A glutamate on a loop of the target stands out at this site, held in hydrogen bonds by consecutive residues of the starting nanobody's CDR2. The target is the archaeal UPF0248 protein CBNPKNJC_00002. All structures and binding outcomes here are computed predictions, not measurements.

Target sequence: MKVREILNKVKWDERMDSDQLEVVYLHRGAPDDLKKIYGREIVNIGTSFLSLKAEGAEIPYHRIVKILYEGEVLFERKK

Starting nanobody: EVQLVESGGGLVQAGGSLRLSCVASGITRLSPLMAWYRQPPGNERDWVATITSKTIKYADSVKGRFTVSRDNAKNTLYLQMNSLEPEDTATYYCWDVGHAIWGQGTLVTVSS

Modelled complex:
Amino acid sequence: MKVREILNKVKWDERMDSDQLEVVYLHRGAPDDLKKIYGREIVNIGTSFLSLKAEGAEIPYHRIVKILYEGEVLFERKK
Amino acid sequence: EVQLVESGGGLVQAGGSLRLSCVASGITRLSPLMAWYRQPPGNERDWVATITSKTIKYADSVKGRFTVSRDNAKNTLYLQMNSLEPEDTATYYCWDVGHAIWGQGTLVTVSS
């Protein structure tokens, strides 16, 4: 809910620089099981999933652990 | 939970000035990404300005007349409104992007 709202407010706002939006999510097999993407890689912010330009890549919102803008933390999931 | 409280609204003559404040309460700080919006009577909420860690952007209708600033020590966002026009009449809201919350709003009425 919060994650989807934050992403919609930043990603689709033409006043924002989507290259400055970073999303960190849990991804098994990556270093520390975390993977980072930039806002420009997002093609859709759906009801249940974040969809990426890479074909077939969908990220459930609950796997998103951190969102940054201009290198500063907007959202970080509490332990 | 963060709550945002706007203040500083009121009745002012055209050409006048007001400074609005948006204060975060609770246990957290304003996020790096904040915005001001306004809702004229009977209309939709319109974007006024956005402040990030590196930039400040304004709607064309307020550029040169409105200035956004923040005071991190006071956990407060400001909107300085100069050269007010009747068209600036609206309820003004602050928006905290990182917490995904709106303030309650403060009414600004500009009389001719």

Numbering runs sequentially along each chain, without an antibody scheme. Each round is compared with the parent sequence, the best design up to that point.

## Round 1: K54R

Q: Is the K54R variant worth pursuing for binding?

A: Not for binding, which is predicted to be about the same. In CDR2, Lys54 rests against target Glu70 and forms a backbone hydrogen bond with it. Arginine preserves these contacts and the positive charge, and adds a hydrogen bond to the glutamate's backbone without evident benefit. Lys54 stays.

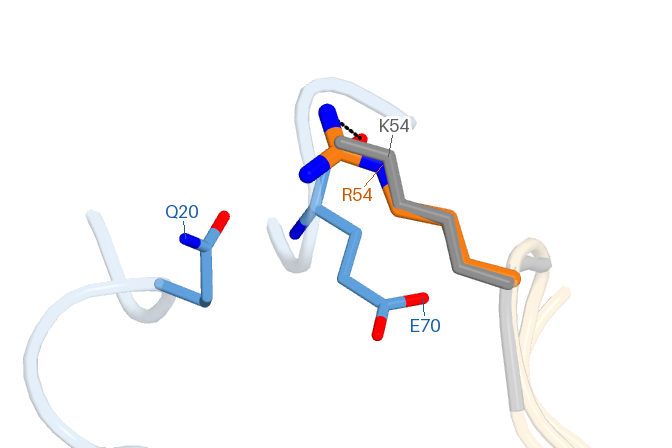
K54R beside target Gln20 and Glu70, with the old side chain gray, the new one orange and target residues blue. Only one of the repeated predictions is pictured each time, with dashes for its possible hydrogen bonds; the text goes by what most predictions agree on, which may be fewer bonds.

## Round 2: K54S

Q: Suppose K54S were present. Would the nanobody become a poorer binder?

A: Yes, a far poorer one in the prediction. The variant has no reliable pose on the target. Serine is short and neutral, so losing lysine's reach or charge beside target Glu70 is a plausible cause.

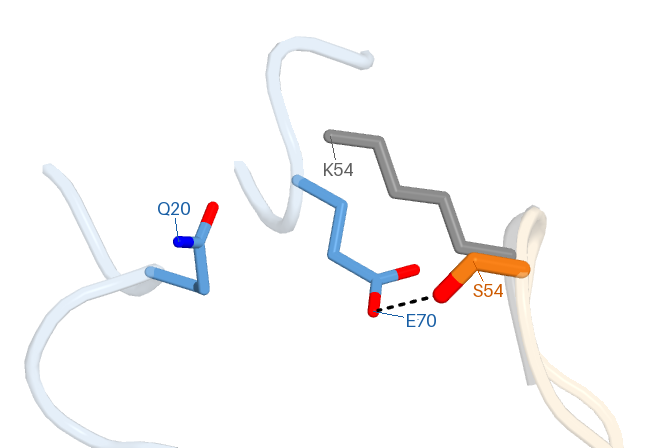
K54S with target Gln20 and Glu70.

## Round 3: V97A

Q: Would you expect V97A to loosen the nanobody's hold?

A: No, the modelled hold is about the same. Val97 in CDR3 only grazes Ile6, Lys9 and Val10 on the target's helix, and alanine grazes just Ile6. Valine seems to contribute little that trimming could remove. The parent sequence is kept.

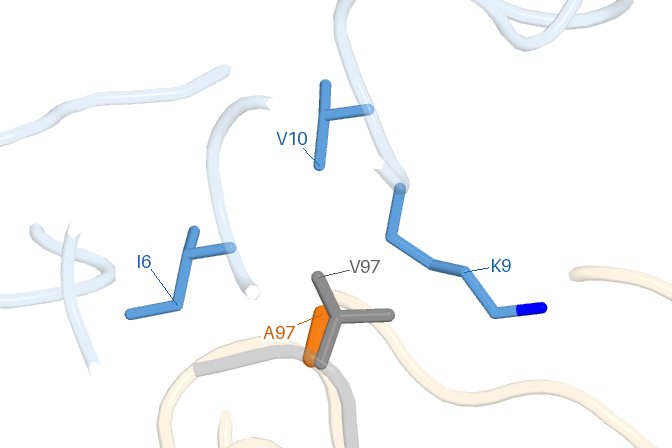
V97A with target Ile6, Lys9 and Val10.

## Round 4: S53H

Q: Is S53H worth pursuing?

A: No, it is predicted to bind worse. Ser53 in CDR2 hydrogen-bonds to target Glu70 through both backbone and side chain. Histidine keeps the contact with target Glu72 but loses those bonds, probably because its ring cannot fit where the small hydroxyl sits.

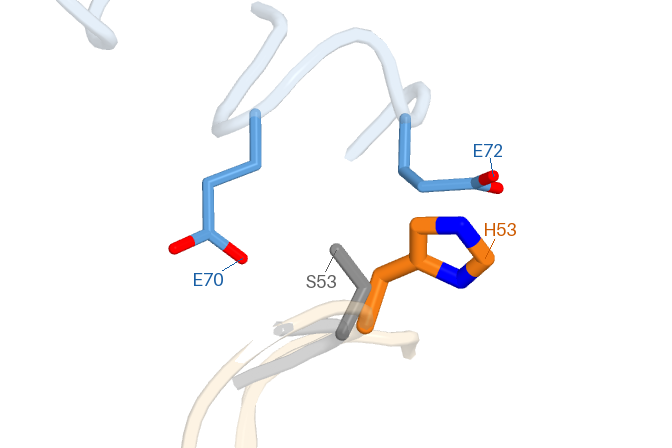
S53H with target Glu70 and Glu72.

## Round 5: K54V

Q: With K54V in place, would binding be poorer?

A: Yes, it is computed to be far poorer. As with serine, the nanobody cannot be placed with confidence. Valine is short, branched and uncharged, so the results at this position suggest that target Glu70 favors a long, positive neighbor.

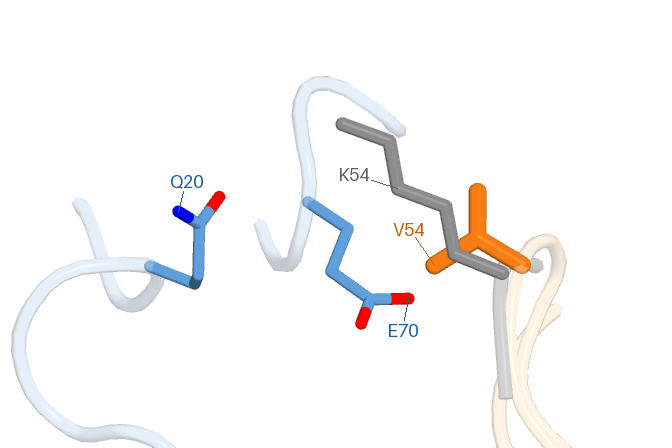
K54V with target Gln20 and Glu70.

## Round 6: G98R

Q: Would you expect G98R to loosen the hold?

A: Yes, the predicted hold loosens greatly. Gly98 in CDR3 lies just within reach of target Ile6 and Leu74. Arginine may be too bulky beside these hydrophobic residues, though there is no trustworthy pose to confirm it.

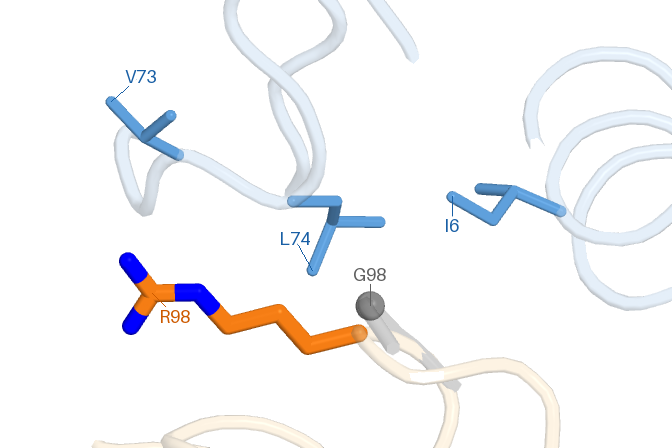
G98R with target Ile6, Val73 and Leu74.

## Round 7: P32F

Q: Is the P32F variant worth pursuing?

A: Yes, it is predicted to bind better. Pro32 in CDR1 lies against Glu72 and Leu74 on a target strand. Phenylalanine keeps both and also reaches target Tyr69, so its broad ring probably helps by covering more of this surface. P32F joins the parent sequence.

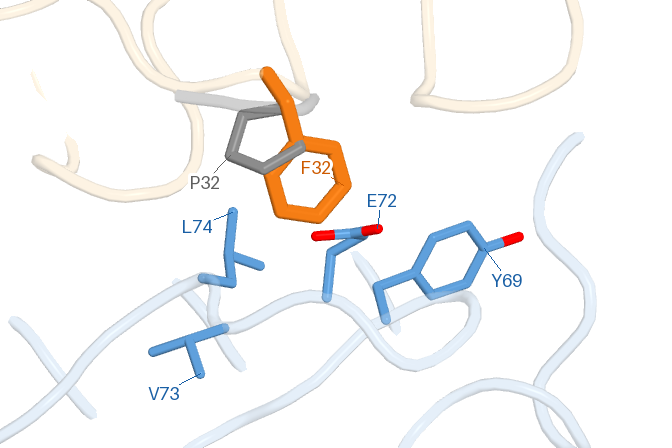
P32F with target Tyr69, Glu72, Val73 and Leu74.

## Round 8: H99E

Q: Suppose H99E were present. Would binding suffer?

A: No, it is expected to be about as good as before. His99 in CDR3 hardly meets target Lys2, whereas glutamate forms a salt bridge with it. The cost of drawing both charges away from water may cancel their attraction. His99 stays.

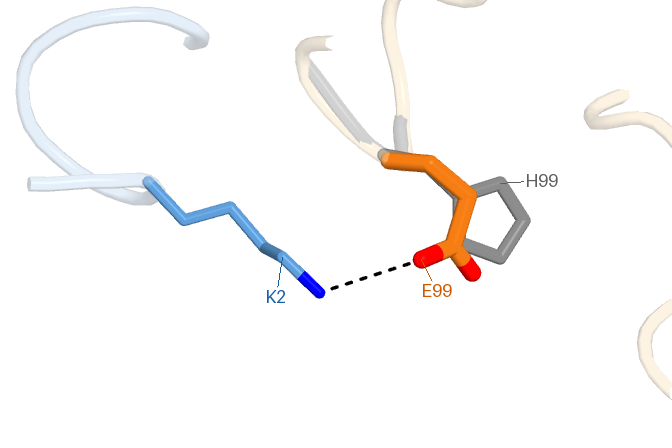
H99E with target Lys2.

## Round 9: T50K

Q: Would T50K loosen the nanobody's grip?

A: Yes, the modelled grip is much weaker. Thr50 in CDR2 brushes target Met16, and with lysine no dependable pose emerges. A long, charged side chain may be hard to accommodate beside that nonpolar methionine.

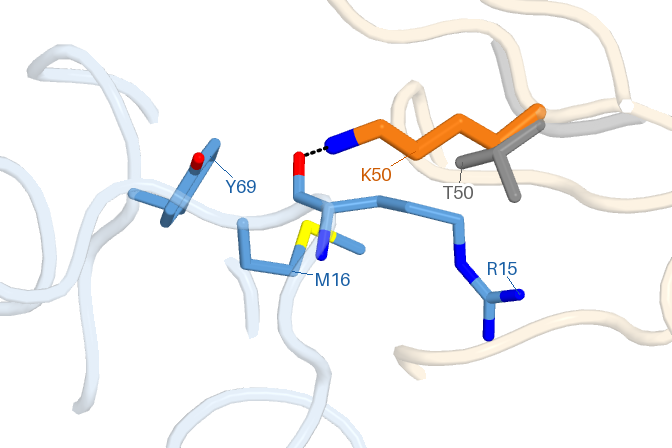
T50K with target Arg15, Met16 and Tyr69.

## Round 10: V97Y

Q: Is V97Y worth pursuing for binding?

A: Yes, predicted binding improves. In this parent sequence, Val97 leans on target Lys9, while tyrosine extends to target Val10 and Leu74 as well. Binder Leu33 also regains contact with target Tyr69, and binder Trp102 meets target Lys9. The ring appears to fill space that valine and alanine leave empty. V97Y is carried forward.

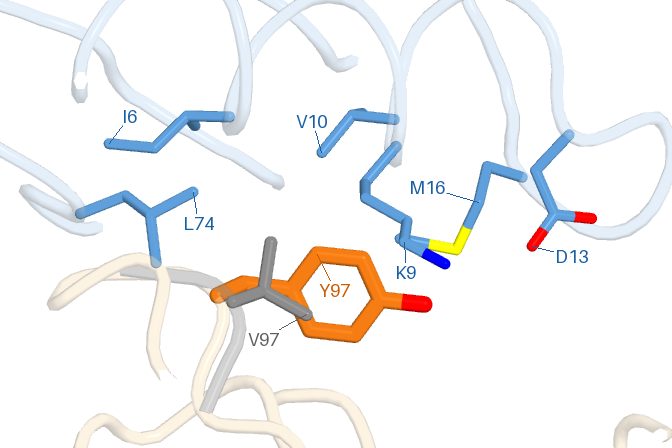
V97Y with target Ile6, Lys9, Val10, Asp13, Met16 and Leu74.

## Round 11: W95L

Q: Suppose W95L were present. Would the nanobody become a poorer binder?

A: No, a better one by prediction. Either side chain at this CDR3 position rests on target Lys9, so the differences lie nearby. Binder Tyr97 gains a hydrogen bond to target Asp13 and leaves target Leu74. Binder Ala100 reaches target Ile6, while binder Trp102 loses target Lys9. The smaller leucine may let CDR3 settle more snugly along the helix. W95L joins the parent sequence.

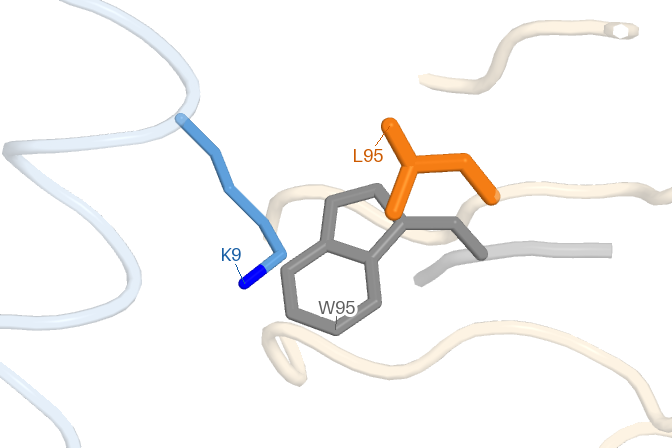
W95L with target Lys9.

## Round 12: F32A

Q: Would you expect F32A to loosen the hold?

A: Yes, the computed hold loosens. Phe32 covers target Tyr69, Glu72 and Leu74, but alanine scarcely reaches Glu72. Binder Leu33 picks up target Val10, which apparently cannot make up for the missing ring.

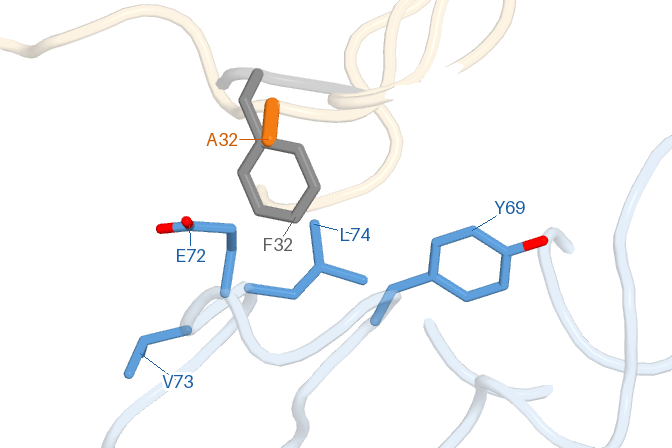
F32A with target Tyr69, Glu72, Val73 and Leu74.

## Round 13: G98M

Q: Is the G98M variant worth pursuing?

A: No, it is predicted to bind far worse. Methionine presses against target Leu74 and binder Phe32 gains target Val73, while binder Ala100 loses target Ile6. These contacts do not explain so large a drop. Since arginine also fares badly here, the loop may need glycine's small size or backbone freedom.

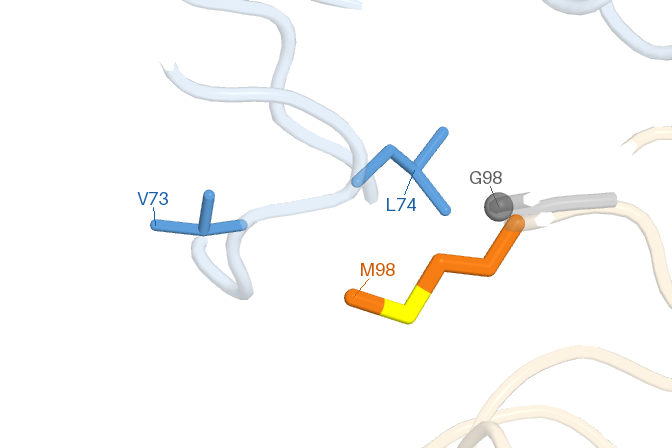
G98M with target Val73 and Leu74.

## Round 14: Y97A

Q: With Y97A in place, would binding be poorer?

A: Yes, far poorer in the model. Tyr97 lies against target Lys9, Val10 and Met16 and hydrogen-bonds to Asp13, whereas alanine only skims target Ile6 and Lys9. Binder Leu33 also loses target Tyr69, binder Ala100 loses target Ile6, and binder Ser53 loses its backbone bond to target Glu70. Alanine costs little in place of valine in round 3, but here it removes a ring that seems to steady the whole interface.

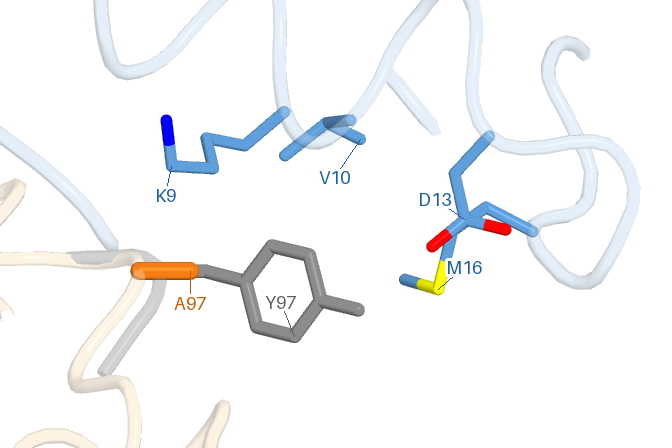
Y97A with target Lys9, Val10, Asp13 and Met16.

## Round 15: Y97D

Q: Would you expect Y97D to weaken the grip?

A: Yes, the predicted grip weakens sharply. No convincing pose is found. Aspartate lacks the ring that covers target Val10 and Met16, and its negative charge would probably repel target Asp13, the tyrosine's hydrogen-bond partner.

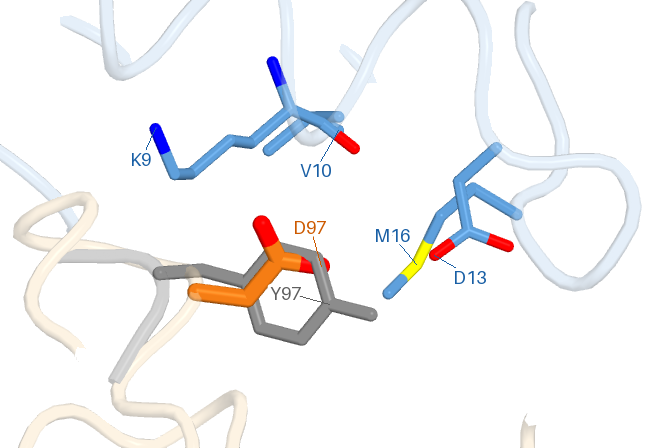
Y97D laid onto the parent sequence's pose, with target Lys9, Val10, Asp13 and Met16.

## Round 16: F32P

Q: Is F32P worth pursuing?

A: No, it is expected to bind worse. The restored proline touches target Glu72 and Leu74 but misses Tyr69. Binder Leu33 gains target Val10 and binder Thr52 gains target Met16, without closing the gap. This agrees with round 7, suggesting that the ring's reach still matters after the CDR3 substitutions.

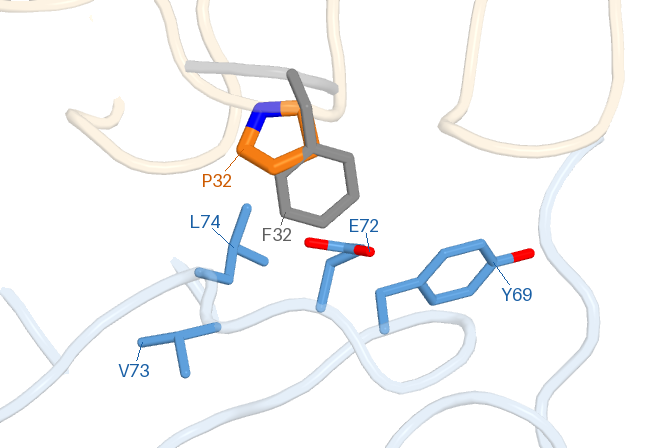
F32P with target Tyr69, Glu72, Val73 and Leu74.

## Round 17: Y97V

Q: Suppose Y97V were present. Would binding suffer?

A: Yes, predicted binding is poorer. Valine makes only glancing contact with target Ile6, Lys9, Val10 and Leu74, and has no hydroxyl for Asp13. Binder Leu33 and Ala100 again lose target Tyr69 and Ile6, respectively. Binder Ser53 keeps its backbone bond, which may be why the drop is smaller than with alanine.

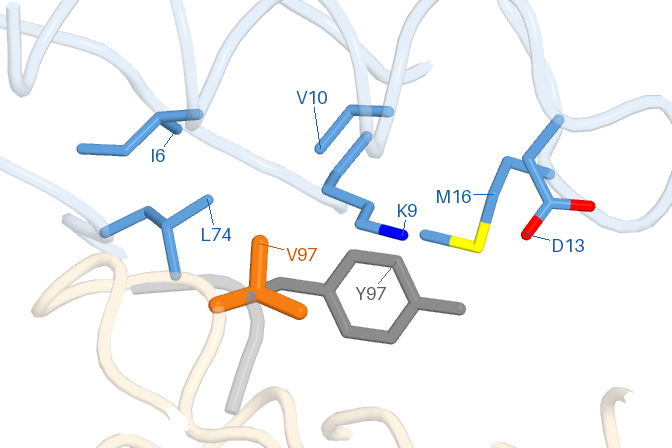
Y97V with target Ile6, Lys9, Val10, Asp13, Met16 and Leu74.

## Round 18: L33F

Q: Would you expect L33F to loosen the hold?

A: Yes, the modelled hold loosens. Leu33 in CDR1 nestles among target Met16, Tyr69 and Leu74. Phenylalanine trades Met16 for target Val10, and binder Tyr97 loses Met16 too. The extra bulk probably disturbs a space that leucine already fills well.

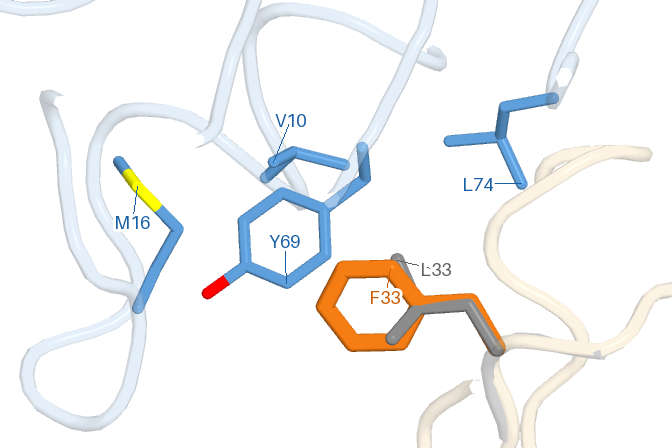
L33F with target Val10, Met16, Tyr69 and Leu74.

## The resulting design

The best design carries P32F+W95L+V97Y. It is predicted to bind far better than the starting nanobody, and its interface is modelled with confidence.

Final sequence: EVQLVESGGGLVQAGGSLRLSCVASGITRLSFLMAWYRQPPGNERDWVATITSKTIKYADSVKGRFTVSRDNAKNTLYLQMNSLEPEDTATYYCLDYGHAIWGQGTLVTVSS

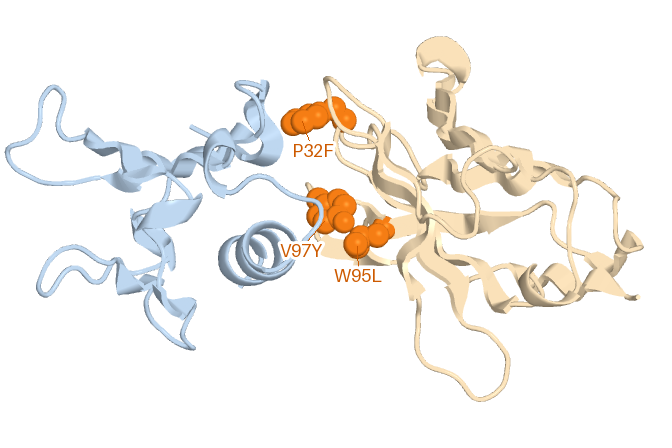
The final complex, with the target pale blue, the binder pale orange and side chains that differ from the start as orange spheres.

## What this target wants

The predictions favor aromatic rings at binder positions 32 and 97: phenylalanine across target Tyr69, Glu72 and Leu74, and tyrosine against target Lys9, Val10 and Met16, with a hydrogen bond to Asp13. At binder positions 33 and 95, they prefer leucine to the larger rings tried.

In CDR2, they favor a small hydrogen-bonding serine at 53 and a long, positive lysine or arginine at 54, both facing target Glu70. Binder Thr52 also bonds to that glutamate, binder Trp47 and Lys57 meet target Arg15, and binder Ala100 lies on the helix, though no substitution tests these positions.

The predictions argue against shrinking binder positions 32 or 54, replacing Tyr97 with a small or acidic residue, putting lysine at 50, or adding a long side chain at 98. An extra salt bridge to target Lys2 brings no predicted gain.